Target, the BolA protein from Rhodobacterales: MRLDAQIRDRLQAAFRPQRLEVINESAQHAGHAGDDGSGESHWRVRISDESFEGQSRIARHRAIHAAIGRDLMDRIHALAIEIG

Starting antibody Fv: VH: QVQLQQSDAELVKPGASVKISCKASGYDFENNKMHWAKQKPEQGLEWIGYIFPISGYTKYNEKFKGKATLTADKSSSTAYMQLNSLTSEDSAVYFCKRFDSAHWGQGTTLTVSS VL: DIQMTQSPASLSVSVGETVTITCRASENIGKVLAWYQQKQGKSPQLLVYAASKLEDGVPSRFSGSGSGTQYSLKINSLQSEDFGSYYCQHSLYSPLTFGGGTRLEIK

Predicted starting complex, target first:
């Protein structure tokens, strides 16, 4: 299973969000030092969920990182999260 | 472009603590992992751990749990590593680095002398 | 944990010779491996990433190869500025271990 599907499944299970996009941005770094050769190093998540209302920016990111989990977080070099 | 500027060398006594800084510029600091490594003169490089600055999420090499604490200040784009209960075995050069780039800090030499 | 075994630990060679340095991983790391060069008193500098991709600005006399558990860095026609230490590092999962290093000295 590709990393995008695994990230999506975990975020879906944890939040059941109204909006969820998991975008692989690794190709934008191909041929550069940031490219580890995996093709799965740079990610963008766009997510909307009512549970984030009233949480600090730090708390929202911690919740999302926790839902992704330790094993997948080890494989990610960069992760941008847009909460809408 | 990308720069990682580390704090100056430290000379300390056993039992003390130190906090080494790594000020980043030229990239999206909060959304990129920052890694730390240790280099002793005879033993090469050891990976200490990483931090995601936006969340404070950390992962440590088991050898450094309890020894090293990684933090980050997003507003100043600065990562920190605190080393506790120093012994002569902690004497080394410590580097911050971006794993996904060619960029390393210049290193911070720590000397623990009784 | 993935152990990286690097060999040789040191090597004494002349300018113009060809050098090969190897790293063996204790398990398949899928080419998620980098090579660094370090001059005395300096930070490590990236030479090769993804096992075989050359970092911008690195001379073409450097090349990386390998897959699975076995990886090599080759330096063709060694130059005087190539002396120093060399390290491999995998980045598959934590801990992101380094090889023990290779000190390359002028004969």
């Amino acid at each position: 299973m590709r990393l995008d599907a695994q990230i999506r499944d975990r975020l879906q299970a944890a939040f059941r969000p109204q909006r969820l996009e998991v975008i692989n941005e690794s190709a934008q770094h191909a041929g550069h030092a940031g490219d580890d050769g995996s093709g799965e190093s740079h990610w963008r998540v766009r997510i909307s969920d009512e549970s984030f209302e009233g949480q600090s920016r730090i708390a929202r990111h911690r919740a999302i990182h926790a839902a992704i989990g330790r094993d997948l977080m080890d494989r990610i070099h960069a992760l941008a999260i847009e909460i809408g | 472009q990308v720069q990682l500027q580390q704090s100056d060398a430290e000379l300390v006594k056993p039992g003390a603590s130190v906090k080494i800084s790594c000020k980043a510029s030229g990239y999206d600091f909060e959304n990129n992992k920052m890694h730390w490594a240790k280099q002793k003169p005879e033993q090469g490089l050891e990976w200490i751990g990483y931090i995601f600055p936006i969340s404070g999420y950390t992962k440590y090499n088991e050898k450094f749990k309890g020894k090293a604490t990684l933090t980050a200040d997003k507003s100043s784009s600065t990562a920190y590593m605190q080393l506790n209960s120093l012994t002569s075995e902690d004497s080394a050069v410590y580097f911050c680095k971006r794993f996904d780039s060619a960029h390393w800090g210049q290193g911070t030499t720590l000397t623990v002398s009784s | 944990d993935i152990q990286m075994t690097q060999s040789p630990a040191s090597l004494s060679v002349s300018v113009g010779e060809t050098v090969t340095i190897t790293c063996r991983a204790s398990e398949n790391i899928g080419k998620v491996l980098a090579w660094y060069q370090q001059k005395q008193g300096k930070s490590p500098q990236l030479l090769v990433y993804a096992a075989s991709k050359l970092e911008d600005g690195v001379p073409s006399r450097f090349s990386g190869s390998g897959s699975g558990t076995q990886y090599s860095l080759k330096i063709n026609s060694l130059q005087s500025e190539d002396f120093g230490s060399y390290y491999c590092q995998h980045s598959l999962y934590s801990p992101l271990t380094f090889g023990g290093g290779t000190r390359l000295e002028i004969k």

The site on BolA spans a helical face from R57 to R75, strand residues H42 and A78 to A80, and loops at G31 to S38 and I76 to H77. Numbering runs sequentially along each chain, without an antibody numbering scheme. All structures and binding changes here are a model's predictions, not laboratory observations.

## Step 1: Three positions

What happens with heavy-chain F52W and D100A plus light-chain Y49F? Predicted affinity is about unchanged, so the starting design stays. The larger W52 adds contact with target I76 and H77. However, A100 loses the hydrogen bonds to target G34 and H42, and F49 lacks the hydroxyl that bonded to the target's G31 and H32 backbone. Gains and losses may cancel.

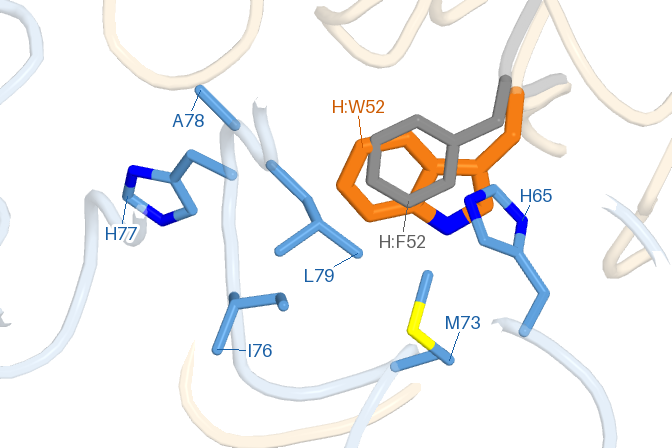
Heavy-chain F52W near target H65, M73 and I76 to L79, with the old side chain gray, the new one orange and target residues blue. The close-ups each come from a single predicted structure, whose polar contacts are dashed; the discussion ignores those that don't recur across predictions.

## Step 2: Reversing a charge

How does heavy-chain K33D fare? It underperforms badly in silico and is dropped. K33 hydrogen-bonds to the backbone of target M73, D74 and I76, an arrangement suited to a long side chain with a positive tip. Aspartate is short and negative and cannot donate those bonds, which may be why the model finds no reliable placement.

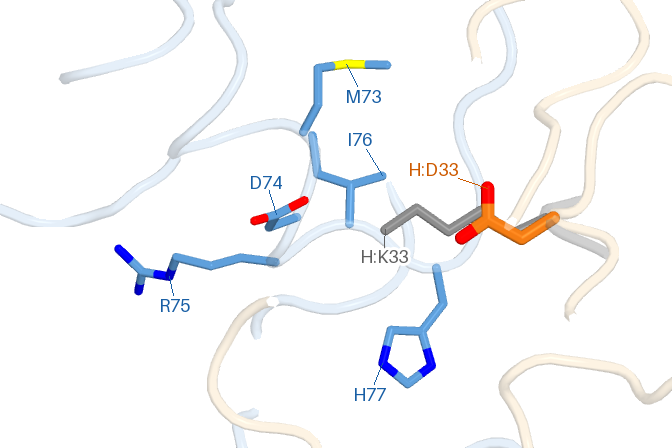
Heavy-chain K33D, overlaid on the earlier pose, by target M73 to H77.

## Step 3: Across both chains

What about heavy-chain N31K and D100L with light-chain Y49H? Predicted affinity decreases, and none is kept. K31 retains the backbone bond to target L79 but brings positive charge near target R44. L100 gives up the bond to target H42, and H49 the bond to target G31. Any of these could contribute.

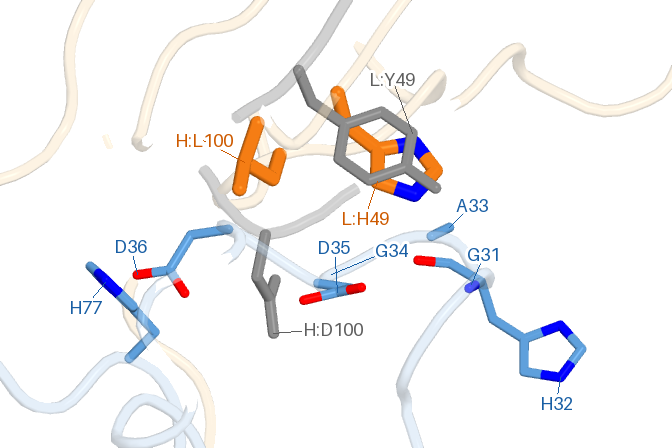
Heavy-chain D100L and light-chain Y49H near target G31 to D36 and H77.

## Step 4: The first heavy-chain loop

Can heavy-chain E30Y and K33M be made together? The pair is predicted to be severely damaging and is discarded. No dependable pose emerges, but the chemistry suggests two losses. Tyrosine cannot reproduce E30's salt bridge to target R57, and methionine, though nearly as long as lysine, has no amino group to bond with the target backbone.

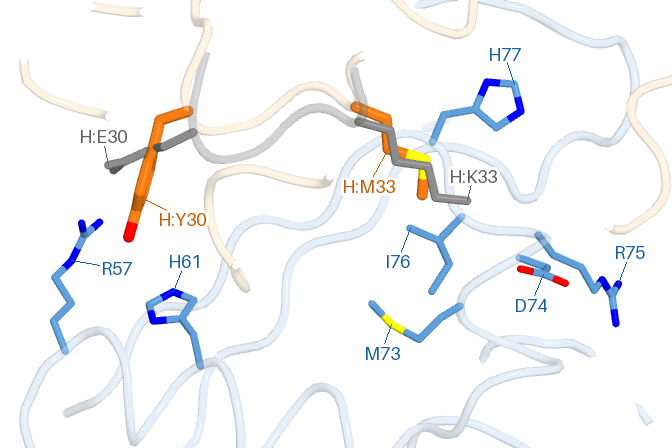
Heavy-chain E30Y and K33M, overlaid on the earlier pose, near target R57, M73, D74 and I76.

## Step 5: Three hydroxyl groups

What follows from heavy-chain Y50L with light-chain Y49L and S94R? By the model, this variant is far less likely to bind, so it is set aside. Heavy-chain Y50 and light-chain S94 both hydrogen-bond to target D74, while light-chain Y49 bonds to the target's G31 and H32. All three hydroxyls go at once, and with the resulting pose uncertain, no swap can be singled out.

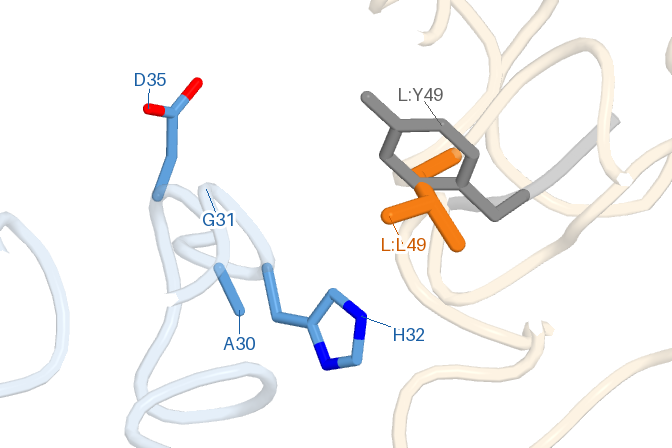
Light-chain Y49L beside target A30, G31, H32 and D35.

## Step 6: Acid to base

What does heavy-chain E30R do alone? It is predicted to diminish binding, and E30 stays. The salt bridge with target R57 gives way to two positive charges side by side. Trading attraction for repulsion is the likely cost.

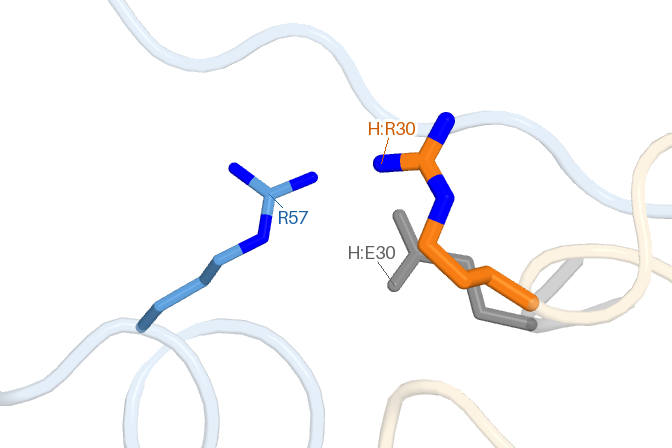
Heavy-chain E30R next to target R57.

## Step 7: The second heavy-chain loop

How do heavy-chain F52L and S55N perform? Predicted affinity falls sharply, and both are rejected. F52 lies against target H65, M73, A78 and L79, while S55 hydrogen-bonds to target R62 and H65. Leucine may underfill the first space and asparagine may crowd the second, but there is no trustworthy pose to check this against.

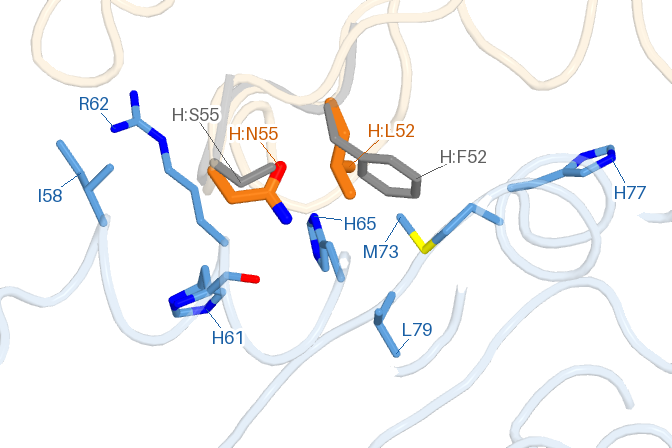
Heavy-chain F52L and S55N, overlaid on the earlier pose, near target R62, H65, M73 and L79.

## Step 8: Two loops at once

What comes of heavy-chain N31Y and K33I with light-chain L92E? The combination strongly underperforms in silico and is not adopted. The model cannot settle on a pose. N31 normally rests on target L79 and A80, and L92 only grazes target R75. Losing K33's hydrogen bonds is a plausible cause, given step 2, though the other swaps may contribute.

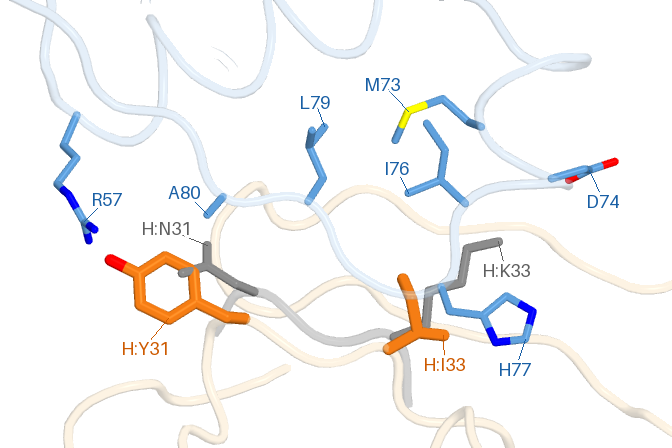
Heavy-chain N31Y and K33I, overlaid on the earlier pose, near target M73, D74, I76, L79 and A80.

## Step 9: Two aromatic rings

What is the effect of heavy-chain N32Y and F52W? They are predicted to boost binding, and this becomes the best design so far. Where N32 only brushed the target, Y32 sits against its A78. W52 extends its packing to target I76 and H77 and hydrogen-bonds to the target's M73 backbone. Larger rings probably fill this partly hydrophobic surface more completely, although the two contributions cannot be separated here.

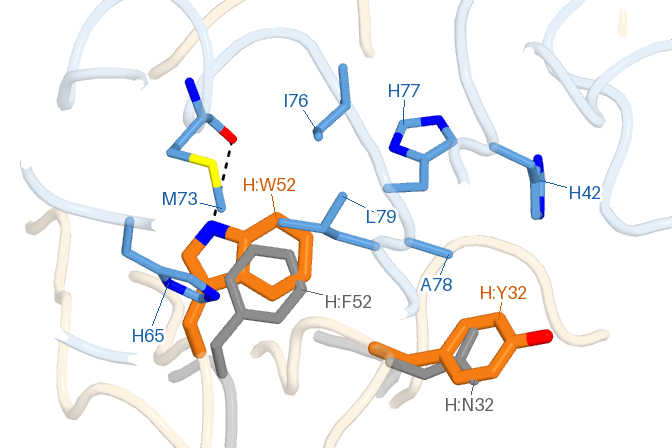
Heavy-chain N32Y and F52W near target H42, H65, M73 and I76 to L79.

## Step 10: Three more positions

Where do heavy-chain N31F and Y50N with light-chain K53M lead? They greatly diminish predicted binding against the best design so far and are abandoned. F31 preserves the contacts with target L79 and A80. But N50 no longer reaches target D74, and M53 forfeits the salt bridge to target D35. Releasing both aspartates seems the likeliest explanation.

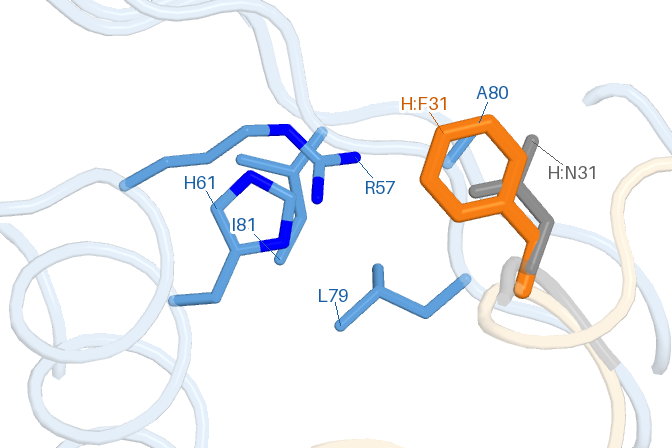
Heavy-chain N31F near target R57, H61, L79, A80 and I81.

## Step 11: Ring to methyl

How does the design respond to heavy-chain Y32A? Predicted affinity decreases, so Y32 is retained. Alanine still touches target A78, but heavy-chain W52 and T58 lose their hydrogen bonds to target M73 and R70. The tyrosine may therefore help position other residues as well as covering more surface.

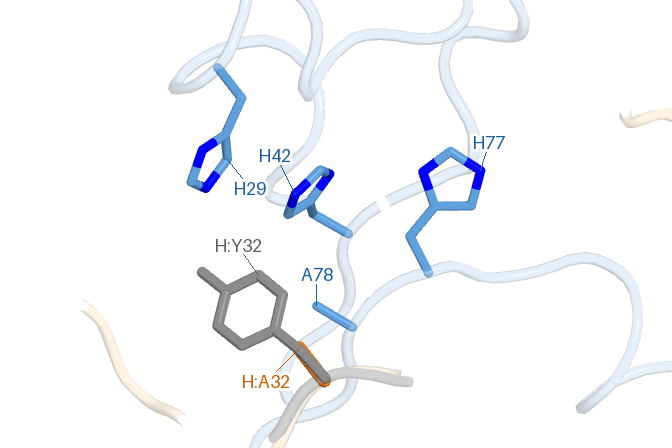
Heavy-chain Y32A near target H29, H42, H77 and A78.

## Step 12: The third heavy-chain loop

Does heavy-chain D100S make a difference? It is predicted to be tolerated, with no clear gain, so the best design so far stands. Serine keeps contact with target H77 but loses the hydrogen bonds to target G34 and H42. Those bonds apparently add little overall, perhaps because drawing an aspartate out of water has its own cost.

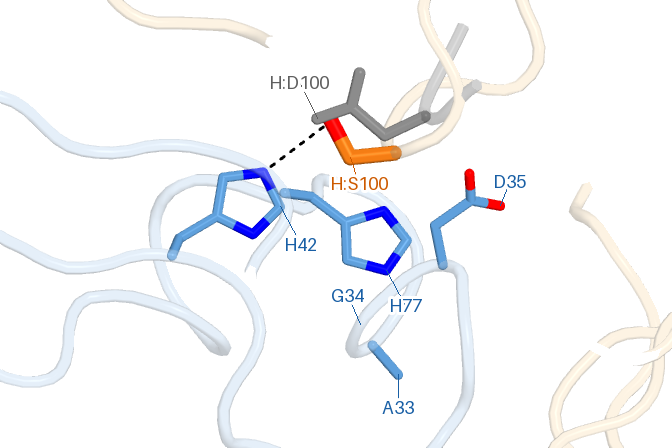
Heavy-chain D100S near target A33, G34, D35, H42 and H77.

## Step 13: Tyrosine to methionine

What does heavy-chain Y57M bring? It outperforms the best design so far in silico and takes its place. Methionine touches the same target residues, H65, R70 and M73, and heavy-chain W52 even loses its bond to target M73. A flexible, nonpolar chain may fit the helix more closely than a rigid ring, but the contacts alone do not explain the gain.

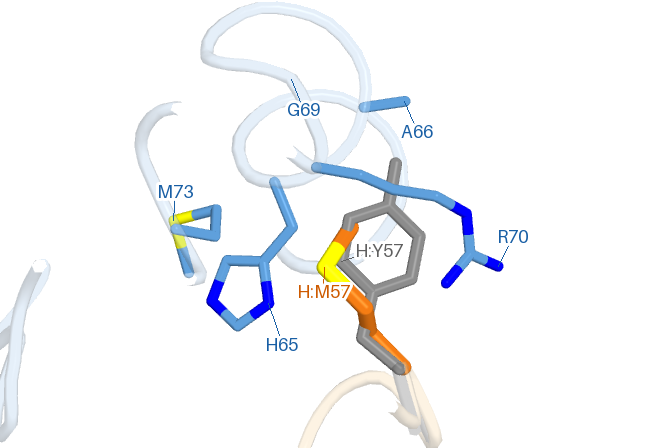
Heavy-chain Y57M against target H65, A66, G69, R70 and M73.

## Step 14: Histidine and aspartate

How do heavy-chain N31H and S55D work as a pair? The model rates the variant less likely to bind, and neither is kept. H31 holds the backbone bond to target L79 but packs less against that residue. D55 reproduces serine's bonds to target R62 and H65, so the direct contacts offer little explanation.

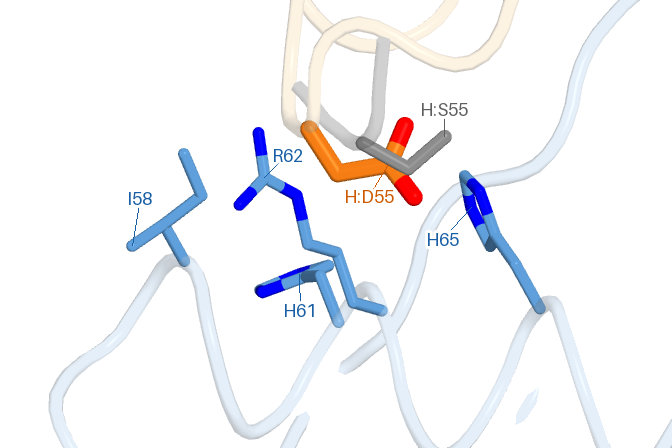
Heavy-chain S55D near target I58, H61, R62 and H65.

## Step 15: Aspartate alone

And heavy-chain S55D by itself? It is predicted to be very damaging, so S55 remains. The hydrogen bonds persist and contact with target H61 is added, yet no salt bridge forms with target R62. Burying a larger, charged group may be costly here. The milder decline in step 14 hints that N31H partly offsets this, for reasons the contacts do not reveal.

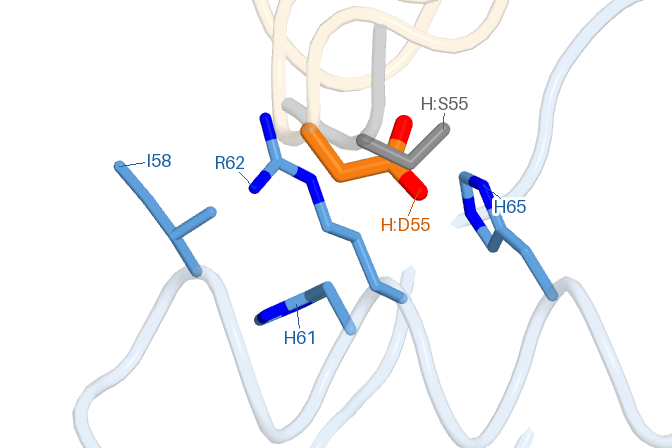
Heavy-chain S55D as a single swap, by target I58, H61, R62 and H65.

## Step 16: Serine to asparagine

What changes with light-chain S94N? The swap underperforms in silico and is left out. Serine bonds to target D74 through both backbone and side chain, whereas asparagine keeps only the side-chain bond. Its extra length may push the loop backbone out of reach.

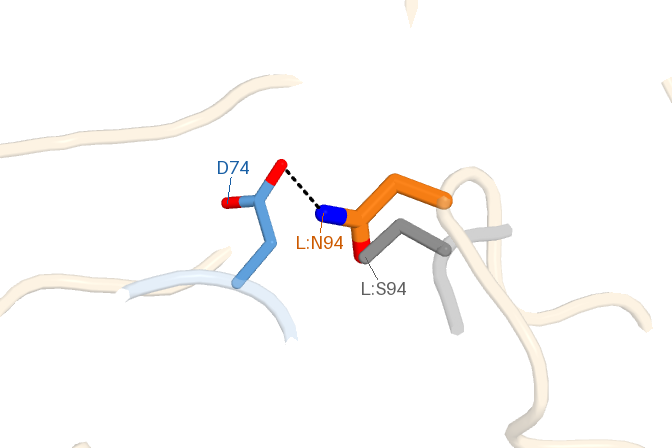
Light-chain S94N beside target D74.

## Step 17: Around the glycine-rich loop

What results from heavy-chain D100A and S101P with light-chain Y49F? The set is predicted to be advantageous, and all three are carried forward. P101 rests on target A33 and G34, where serine had no lasting contact. A100 touches target G34 and H77 and bonds to target H42 through its backbone. F49 loses its hydrogen bonds but still covers target G31 to A33 and D35. Proline may add packing and stiffen the loop, though it is never tested alone.

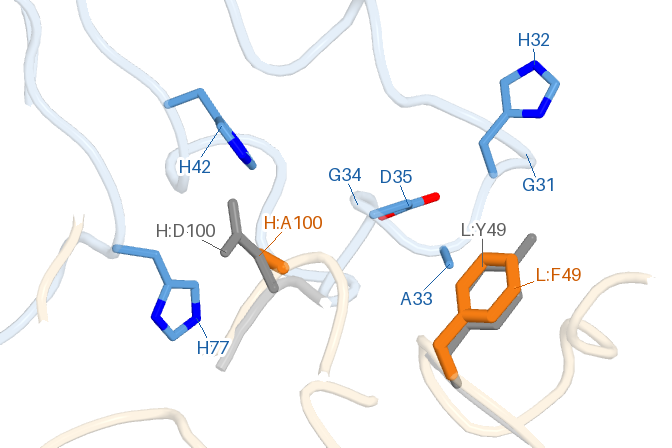
Heavy-chain D100A and light-chain Y49F near target G31 to D35, H42 and H77.

## What does BolA want from a binder?

The best design overall comes from step 17, carrying heavy-chain N32Y, F52W, Y57M, D100A and S101P and light-chain Y49F. It has a confidently modelled interface and far outperforms the start in silico.

Its sequence is: VH: QVQLQQSDAELVKPGASVKISCKASGYDFENYKMHWAKQKPEQGLEWIGYIWPISGMTKYNEKFKGKATLTADKSSSTAYMQLNSLTSEDSAVYFCKRFAPAHWGQGTTLTVSS VL: DIQMTQSPASLSVSVGETVTITCRASENIGKVLAWYQQKQGKSPQLLVFAASKLEDGVPSRFSGSGSGTQYSLKINSLQSEDFGSYYCQHSLYSPLTFGGGTRLEIK

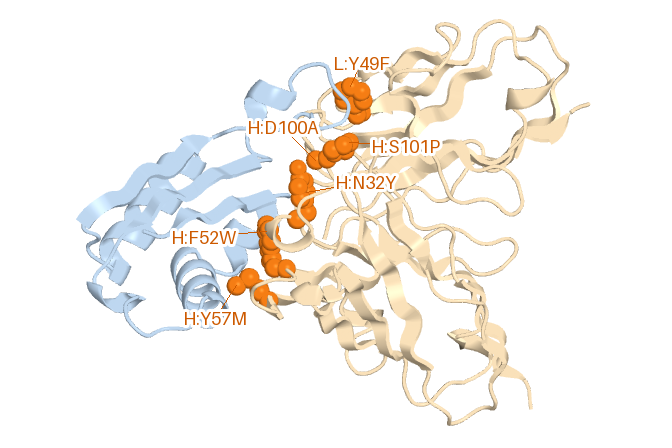
The final complex, with BolA pale blue, the antibody pale orange and side chains that differ from the start as orange spheres.

The predictions favor a polar anchor around target M73 to I76: heavy-chain K33 bonding to the backbone, with heavy-chain Y50 and light-chain S94 holding target D74. They also favor opposite charges, with heavy-chain E30 facing target R57 and, on less direct evidence, light-chain K53 facing target D35.

Around this anchor, the model prefers large aromatics at heavy-chain 32 and 52, against target A78 and its neighbors. Along the helix it prefers methionine at heavy-chain 57 and a small, neutral serine at heavy-chain 55. Against the target's G31 to D35 loop, it favors the nonpolar combination of heavy-chain A100 and P101 with light-chain F49.

The predictions argue against replacing heavy-chain K33, placing arginine opposite target R57, cutting heavy-chain Y32 down to alanine, putting aspartate at heavy-chain 55, or lengthening light-chain S94.